Designing a nanobody against a plasmid stabilization protein

The surface this nanobody covered on its target, a plasmid stabilization protein, was mostly helical, with a strand and some loop residues alongside. It mixed leucines and aromatic rings with many lysines and a few acidic side chains.

Target sequence: MNVIYLESLKKDLKKIKDKKLLKNLSAVFIKLEDVDDLLKISSVKKLSGHPDAYRIRIGDYRLGIYYNENKLSIARFTEINEVSIARFVKRNDIYKVFP

Starting nanobody: QLQLQESGPGLVKPSETLSLTCTVSGGSISSSIFYWGWIRQPPGKGLEWIGHIDYSGSANYNPSLENRVTISVDTSKNQFSLKLSSVTAADTAVYYCARTLLVALDDGLILVRGQGTLVTVSS

A model of the two together, with the target as the first chain:
Amino acid sequence: MNVIYLESLKKDLKKIKDKKLLKNLSAVFIKLEDVDDLLKISSVKKLSGHPDAYRIRIGDYRLGIYYNENKLSIARFTEINEVSIARFVKRNDIYKVFP
Amino acid sequence: QLQLQESGPGLVKPSETLSLTCTVSGGSISSSIFYWGWIRQPPGKGLEWIGHIDYSGSANYNPSLENRVTISVDTSKNQFSLKLSSVTAADTAVYYCARTLLVALDDGLILVRGQGTLVTVSS
Repeated sequence: MNVIYLESLKKDLKKIKDKKLLKNLSAVFIKLEDVDDLLKISSVKKLSGHPDAYRIRIGDYRLGIYYNENKLSIARFTEINEVSIARFVKRNDIYKVFP
Repeated sequence: QLQLQESGPGLVKPSETLSLTCTVSGGSISSSIFYWGWIRQPPGKGLEWIGHIDYSGSANYNPSLENRVTISVDTSKNQFSLKLSSVTAADTAVYYCARTLLVALDDGLILVRGQGTLVTVSS
């Protein structure tokens, strides 16, 4: 599958120093690149209130995804409890807030 | 299926420049979260990190090699390259290109690696 890694994801990843977490995340990236359908990933869930938004849980983190017409964009990688804190991020056209 | 393939001369004369190219297929080198790296394994020894580069051309090198190494990226060809100048017999090794994720200098997070190419430095 064609996977696009958004700039907002890069900023999230710079905060992470846990090599084991990054290794687990990297395995998910490889799996997403290898599959032809997001629904083949058992840990994926669709987010209500947004037509194309999904998440994949990785430990205490969630990988935020947009998926439409076999185009997959990885937008965020955030700690589960950090979702409410992320809403204080200044609106910025170069940041894609998920959702 | 992302694949990396090394190419270049297998024999290099002492004092000359070792030059290798890595061709990336099944994915884009322009992804902003990956580094594109070179590692090598001398005969009977462990893996040694040489350096890496991001898609924008920002590179980091192993301090022991930095005076002799240049890594370059060509996003239009989906390729990145290694040049190692002033080679000696100590530079004989299997050379691998790799995709890594936000890696420190220790190569601990290699995601995808090429099959490797032997480069022999000999008269």

Every structure and outcome here was predicted by computer, and none was tested experimentally. Numbering runs sequentially along each chain rather than following an antibody scheme.

The starting binder reached the target through two of its loops, CDR1 (I33 and F34) and CDR3 (R99, L101, D106, L109 and L111). A script made each candidate by mutating the parent sequence, meaning the best design so far.

1. R99->H/L102->W/L109->Q changed CDR3, where R99 had formed a salt bridge with target E33, L102 had grazed target L13, and L109 had rested against target L22 and K23. Predicted affinity declined from the parent sequence. The pose shifted, and although W102 lay against target K10 and K14, H99 and Q109 made only glancing contact. The tryptophan probably could not repay the lost salt bridge and leucine packing.

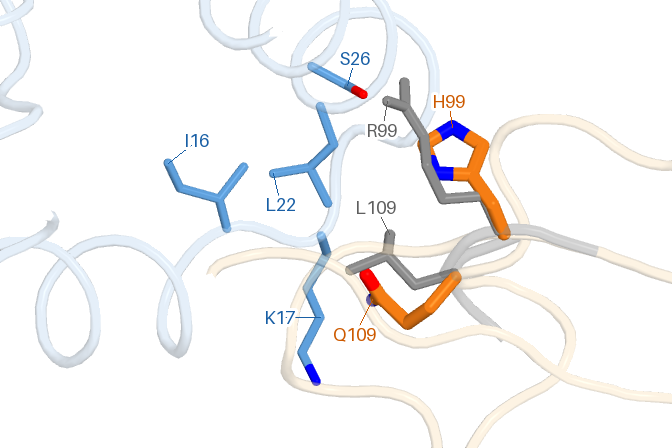
L109->Q and R99->H near target I16, K17, L22 and S26, with the old binder overlaid on the new pose, old side chains gray, new ones orange and target residues blue. Only one of the repeated predictions is pictured each time, with dashes for its possible hydrogen bonds; the text counts only contacts that most of the models share.

2. S32->R/F34->R put arginines into CDR1. S32 had brushed target Y5, E7 and K10, while F34 had sat against target Y5 and F29. Relative to the parent sequence, this candidate was predicted to bind far worse. No reliable pose emerged, perhaps because a charged side chain was a poor substitute for a ring among aromatic neighbors.

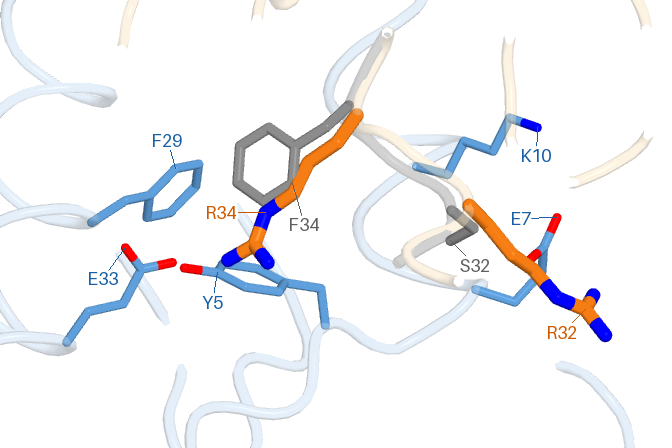
F34->R and S32->R, overlaid on the parent pose beside target Y5, E7, K10 and F29.

3. I33->K/F34->M/L109->F replaced an isoleucine nestled among target Y5, L9, K10, L13 and F29, the ring next to it, and the leucine on target L22 and K23. This binder was computed to bind far more weakly than the parent sequence. It could not be placed with confidence. Lysine in a largely hydrophobic patch beside target K10 was one plausible cause.

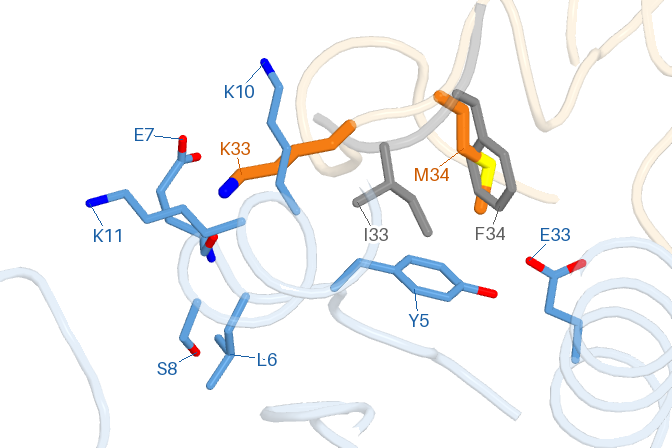
I33->K and F34->M, overlaid on the parent pose near target Y5, E7 and K10.

4. S32->T/F34->A/L101->F altered the lightly engaged serine, removed the ring facing target Y5 and F29, and enlarged the leucine touching target L13 and F29. Predicted affinity fell steeply from the parent sequence. The binding geometry was uncertain, suggesting that a ring added in CDR3 could not replace one taken from CDR1.

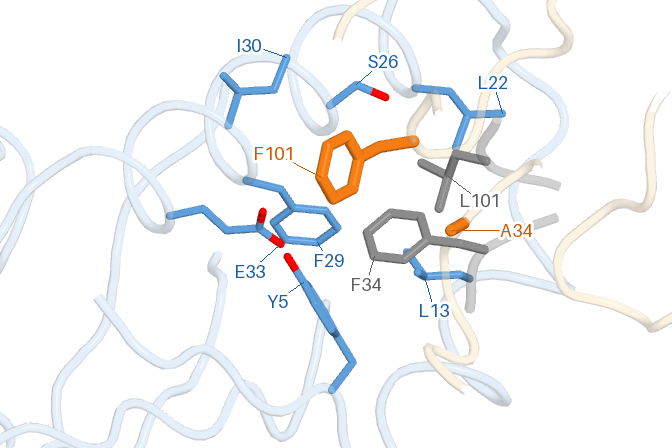
L101->F and F34->A with target Y5, L13, L22 and F29.

5. S31->L/S32->M/L101->M replaced CDR1 serines that had skimmed target Y5, along with the leucine on target L13 and F29. Compared with the parent sequence, binding was expected to be worse. L31 met target Y5, M32 lay along target E7 and K10, and M101 touched target S26 and F29. Trading target L13 for a polar serine may have outweighed the added CDR1 contact.

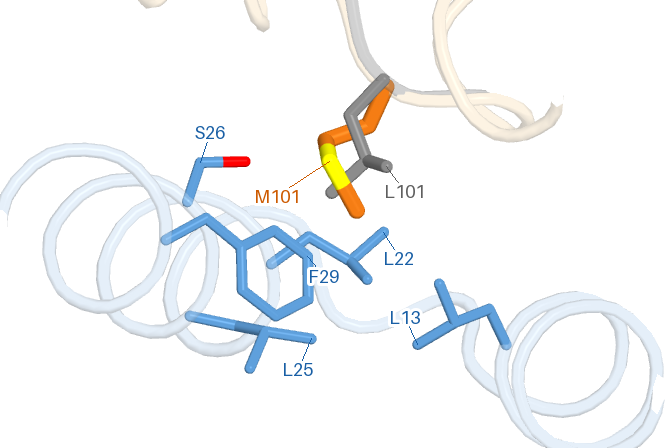
L101->M among target L13, L22, S26 and F29.

6. I33->F/L101->I reshaped two hydrophobic residues that had both contacted target L13 and F29. The modelled binder bound far more weakly than the parent sequence. In a shifted pose, F33 kept most of its neighbors but lost target F29, and I101 only grazed target S26. Shape seemed to matter here as well as hydrophobicity.

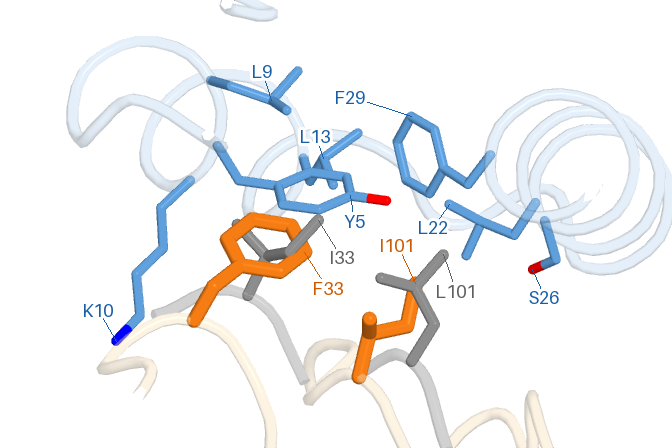
I33->F and L101->I with target Y5, L9, L13, S26 and F29.

7. S32->N/F34->I/L109->E changed the serine near target E7, the ring on target Y5 and F29, and the leucine on target L22 and K23. Predicted affinity dropped far below that of the parent sequence. No dependable pose was found. Any attraction between E109 and the target's lysines apparently failed to offset the removal of the ring and leucine.

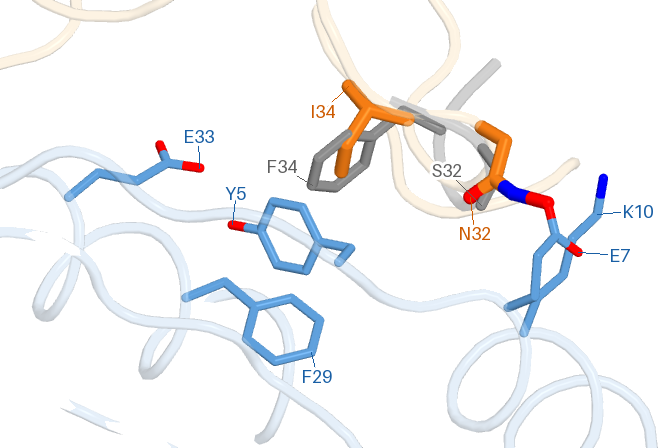
S32->N and F34->I beside target Y5, E7, K10 and F29.

8. S32->V/V103->Y replaced the serine that had brushed target Y5, E7 and K10, and a CDR3 valine with no steady contact. Relative to the parent sequence, this candidate was predicted to bind better, and both mutations were carried forward. V32 settled against target E7 and K10, plausibly along their hydrocarbon stems, and binder L101 gained target L22. Y103 made no consistent contact, though it may have helped indirectly.

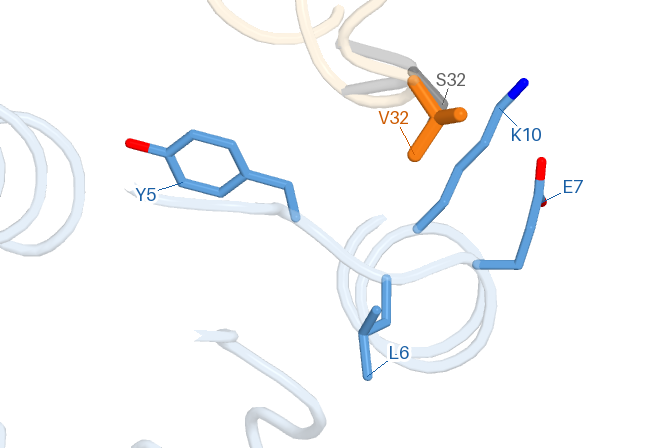
S32->V with target Y5, L6, E7 and K10.

9. V32->M/I33->S/R99->N changed the new valine on target E7 and K10, the isoleucine in the patch around target L9, and the arginine paired with target E33. This binder was computed to bind far more weakly than the parent sequence. Its placement was unresolved, probably because hydrophobic bulk and a salt bridge were removed together.

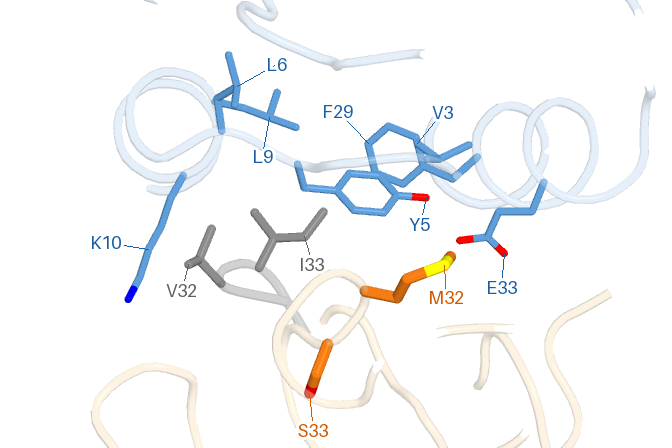
I33->S and V32->M, overlaid on the parent pose near target Y5, L9, K10 and F29.

10. S31->W/I33->V/L102->I enlarged the serine that had skimmed target Y5, trimmed the isoleucine spanning target Y5, L13 and F29, and replaced a leucine resting on target L13. Predicted affinity improved, making this the new parent sequence. W31 lay against target Y5 and E33 and hydrogen-bonded to the backbone of target V3. V33 kept its contacts except target F29, I102 had no steady partner, and binder L111 gained target I30. Tryptophan's broad ring and hydrogen-bond donor offered a likely explanation, but its effect was not isolated.

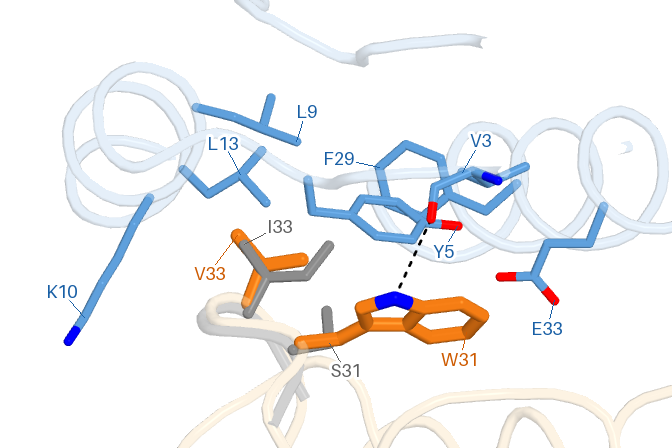
I33->V and S31->W with target V3, Y5, L9, L13 and E33.

11. V33->M/F34->V/L101->A lengthened the valine beside target L9 and L13, and shrank the residues linking target F29 to target Y5 and L22, respectively. Against the parent sequence, binding was expected to be far worse. No trustworthy pose remained. The smaller side chains may have left the hydrophobic center underfilled.

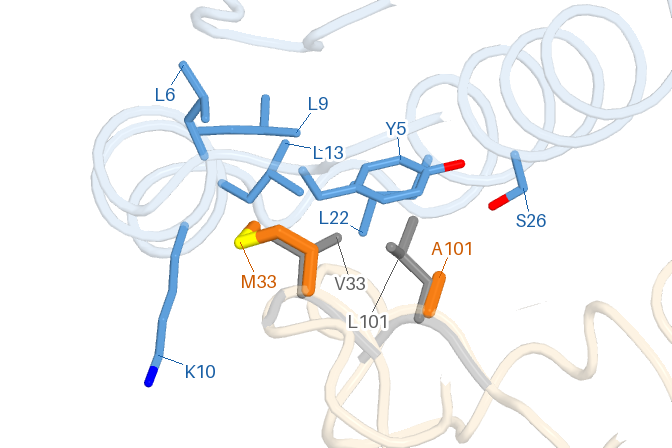
V33->M and L101->A, overlaid on the parent pose near target Y5, L9, L13 and L22.

12. Y55->S/L105->G/I110->L removed a CDR2 tyrosine hydrogen-bonded to target E7 and changed CDR3 residues that had no steady contact. The modelled binder bound more strongly than the parent sequence, and all three mutations were kept. None of the new residues consistently touched the target, so their own contacts did not explain the gain. Elsewhere, binder L101, I102 and Y103 gained target L13, K14 and L22, respectively, while L111 lost target I30. Glycine's flexibility may have let CDR3 settle differently.

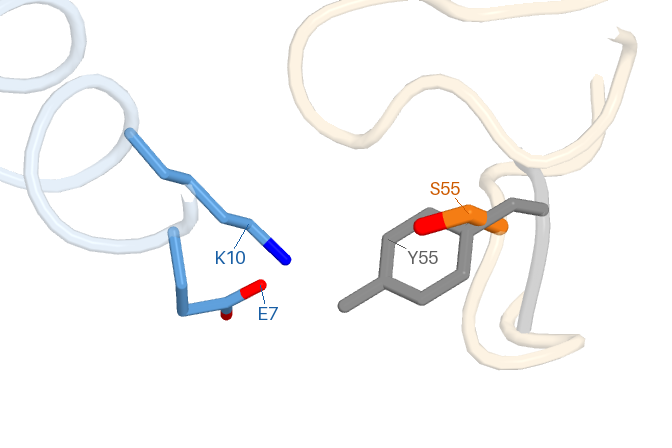
Y55->S near target E7 and K10.

13. L101->D/Y103->D/L111->T made CDR3 more polar. L101 had touched target L13, L22 and F29, Y103 had met target K19 and L22, and L111 had covered target S26. Predicted affinity declined sharply from the parent sequence. The complex could not be modelled reliably. Despite the nearby lysines, burying aspartate against leucines would probably be costly.

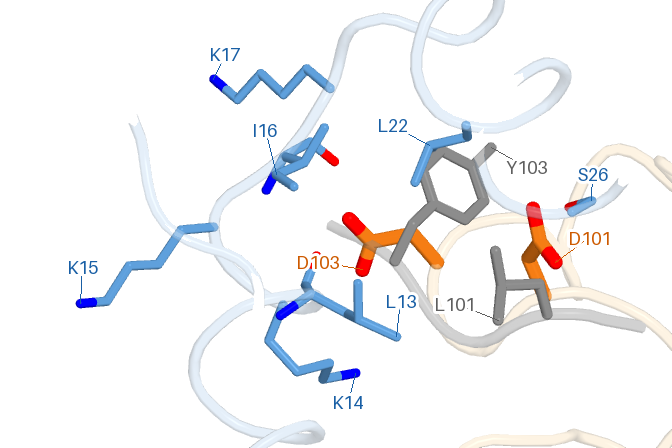
Y103->D and L101->D, overlaid on the parent pose near target L13, K14, K17 and L22.

14. V32->S/L109->S put serines in place of the valine then on target Y5 and E7 and the leucine on target L22 and K23. Relative to the parent sequence, binding was predicted to be worse. S32 hydrogen-bonded to target E7, but S109 only brushed target K23. The pose shifted and W31 lost its bond to target V3, suggesting that the hydrophobic side chains had helped hold the loops in position.

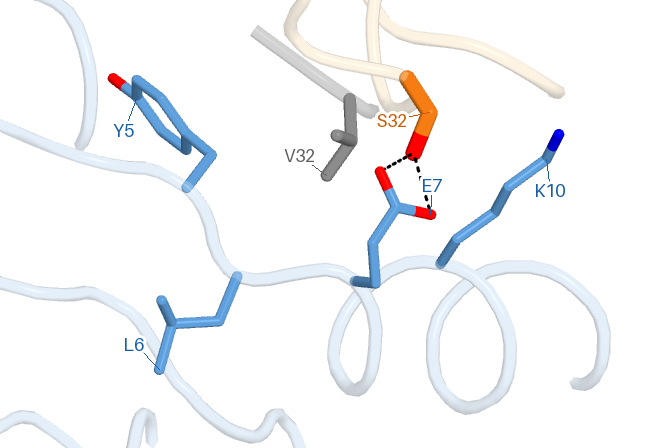
V32->S beside target Y5, L6, E7 and K10.

15. W31->T/A104->K replaced the tryptophan on target V3, Y5 and E33, and a CDR3 alanine that had touched target K17 and shared a backbone hydrogen bond with target I16. This binder was computed to bind far more weakly than the parent sequence. T31 kept only target Y5, K104 had no steady contact, and binder L101 slid off target L13 and L22. Both the missing ring and a positive charge near a lysine-rich target loop could have contributed.

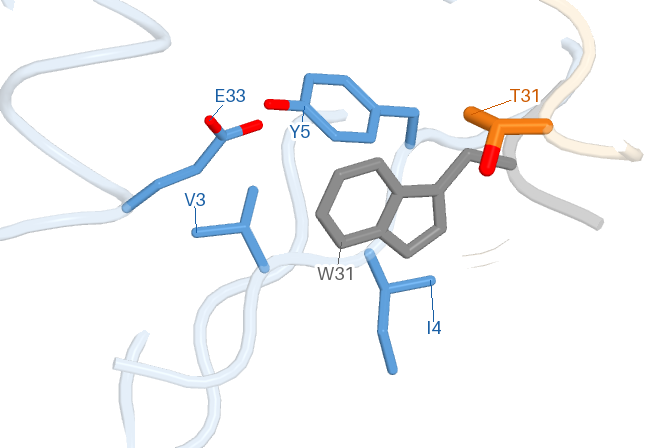
W31->T with target V3, I4, Y5 and E33.

16. V32->E/Y103->F put an acid where valine had met target Y5 and E7, and removed the hydroxyl from the ring on target K19 and L22. Predicted affinity fell far below that of the parent sequence. E32 made a backbone hydrogen bond with target K10 but sat close to target E7, where like charges probably repelled. F103 held no steady contact, and W31 lost target V3 and E33.

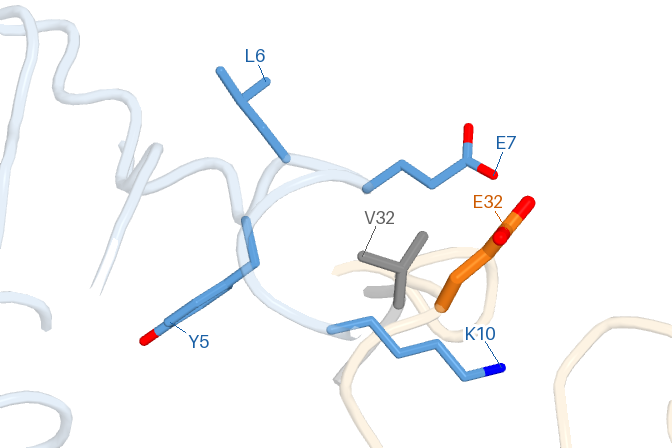
V32->E near target Y5, L6, E7 and K10.

17. W31->A/S56->R/Y103->T removed the tryptophan on target V3, Y5 and E33, a CDR2 serine without steady contact, and the tyrosine on target K19 and L22. Compared with the parent sequence, this candidate was expected to bind worse. A31 retained only target Y5, T103 retained only target L22, and R56 approached target K10. Reduced packing and charge repulsion were both plausible causes.

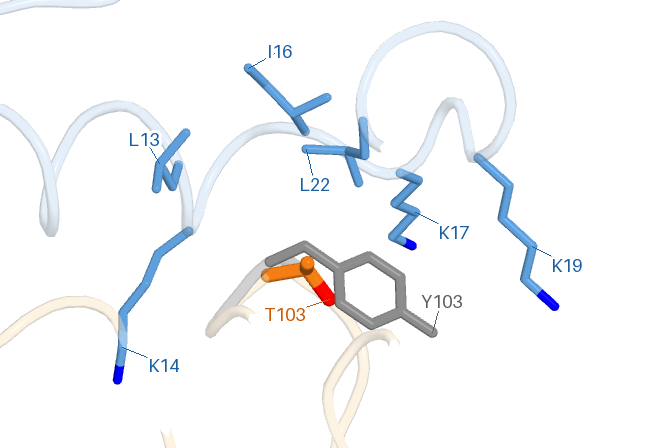
Y103->T with target L13, K14, K19 and L22.

The best design was candidate 12, predicted to bind far better than the start, with a confidently modelled interface. It carried S31->W/S32->V/I33->V/Y55->S/L102->I/V103->Y/L105->G/I110->L.

Final nanobody: QLQLQESGPGLVKPSETLSLTCTVSGGSISWVVFYWGWIRQPPGKGLEWIGHIDSSGSANYNPSLENRVTISVDTSKNQFSLKLSSVTAADTAVYYCARTLIYAGDDGLLLVRGQGTLVTVSS

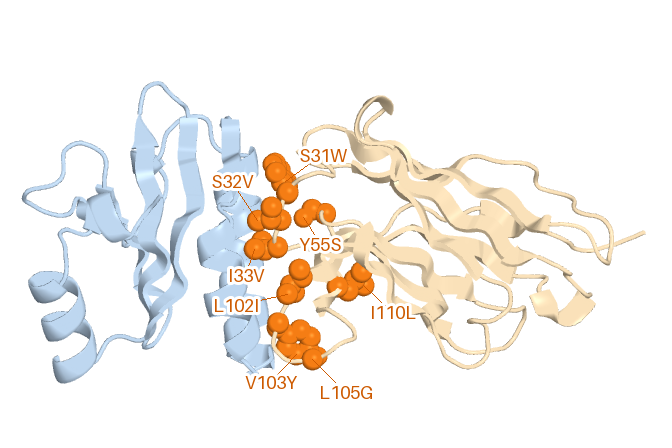
The whole final complex, with the target pale blue, the binder pale orange and side chains that differ from the start as orange spheres.

Because mutations always came in groups, the preferences at single positions remain inferences. In CDR1, the predictions favored tryptophan at 31 to reach the target strand, compact valines at 32 and 33, and phenylalanine at 34 against target Y5 and F29. In CDR3, they favored leucine at 101 among target L13, L22 and F29, tyrosine at 103 by target K19, and leucines at 109 and 111 along the helix bearing target L22 and S26. Polar links completed the interface, from binder R99 to target E33 and from the backbone of binder A104 to target I16.

The predictions disfavored every candidate that replaced binder F34, R99, L101 or L109, even with similar chemistry. They also argued against charges in the hydrophobic center, an acid beside target E7, and added positive charges near the target's lysines. For all the charge on this surface, they mainly favored well-fitted hydrophobic side chains.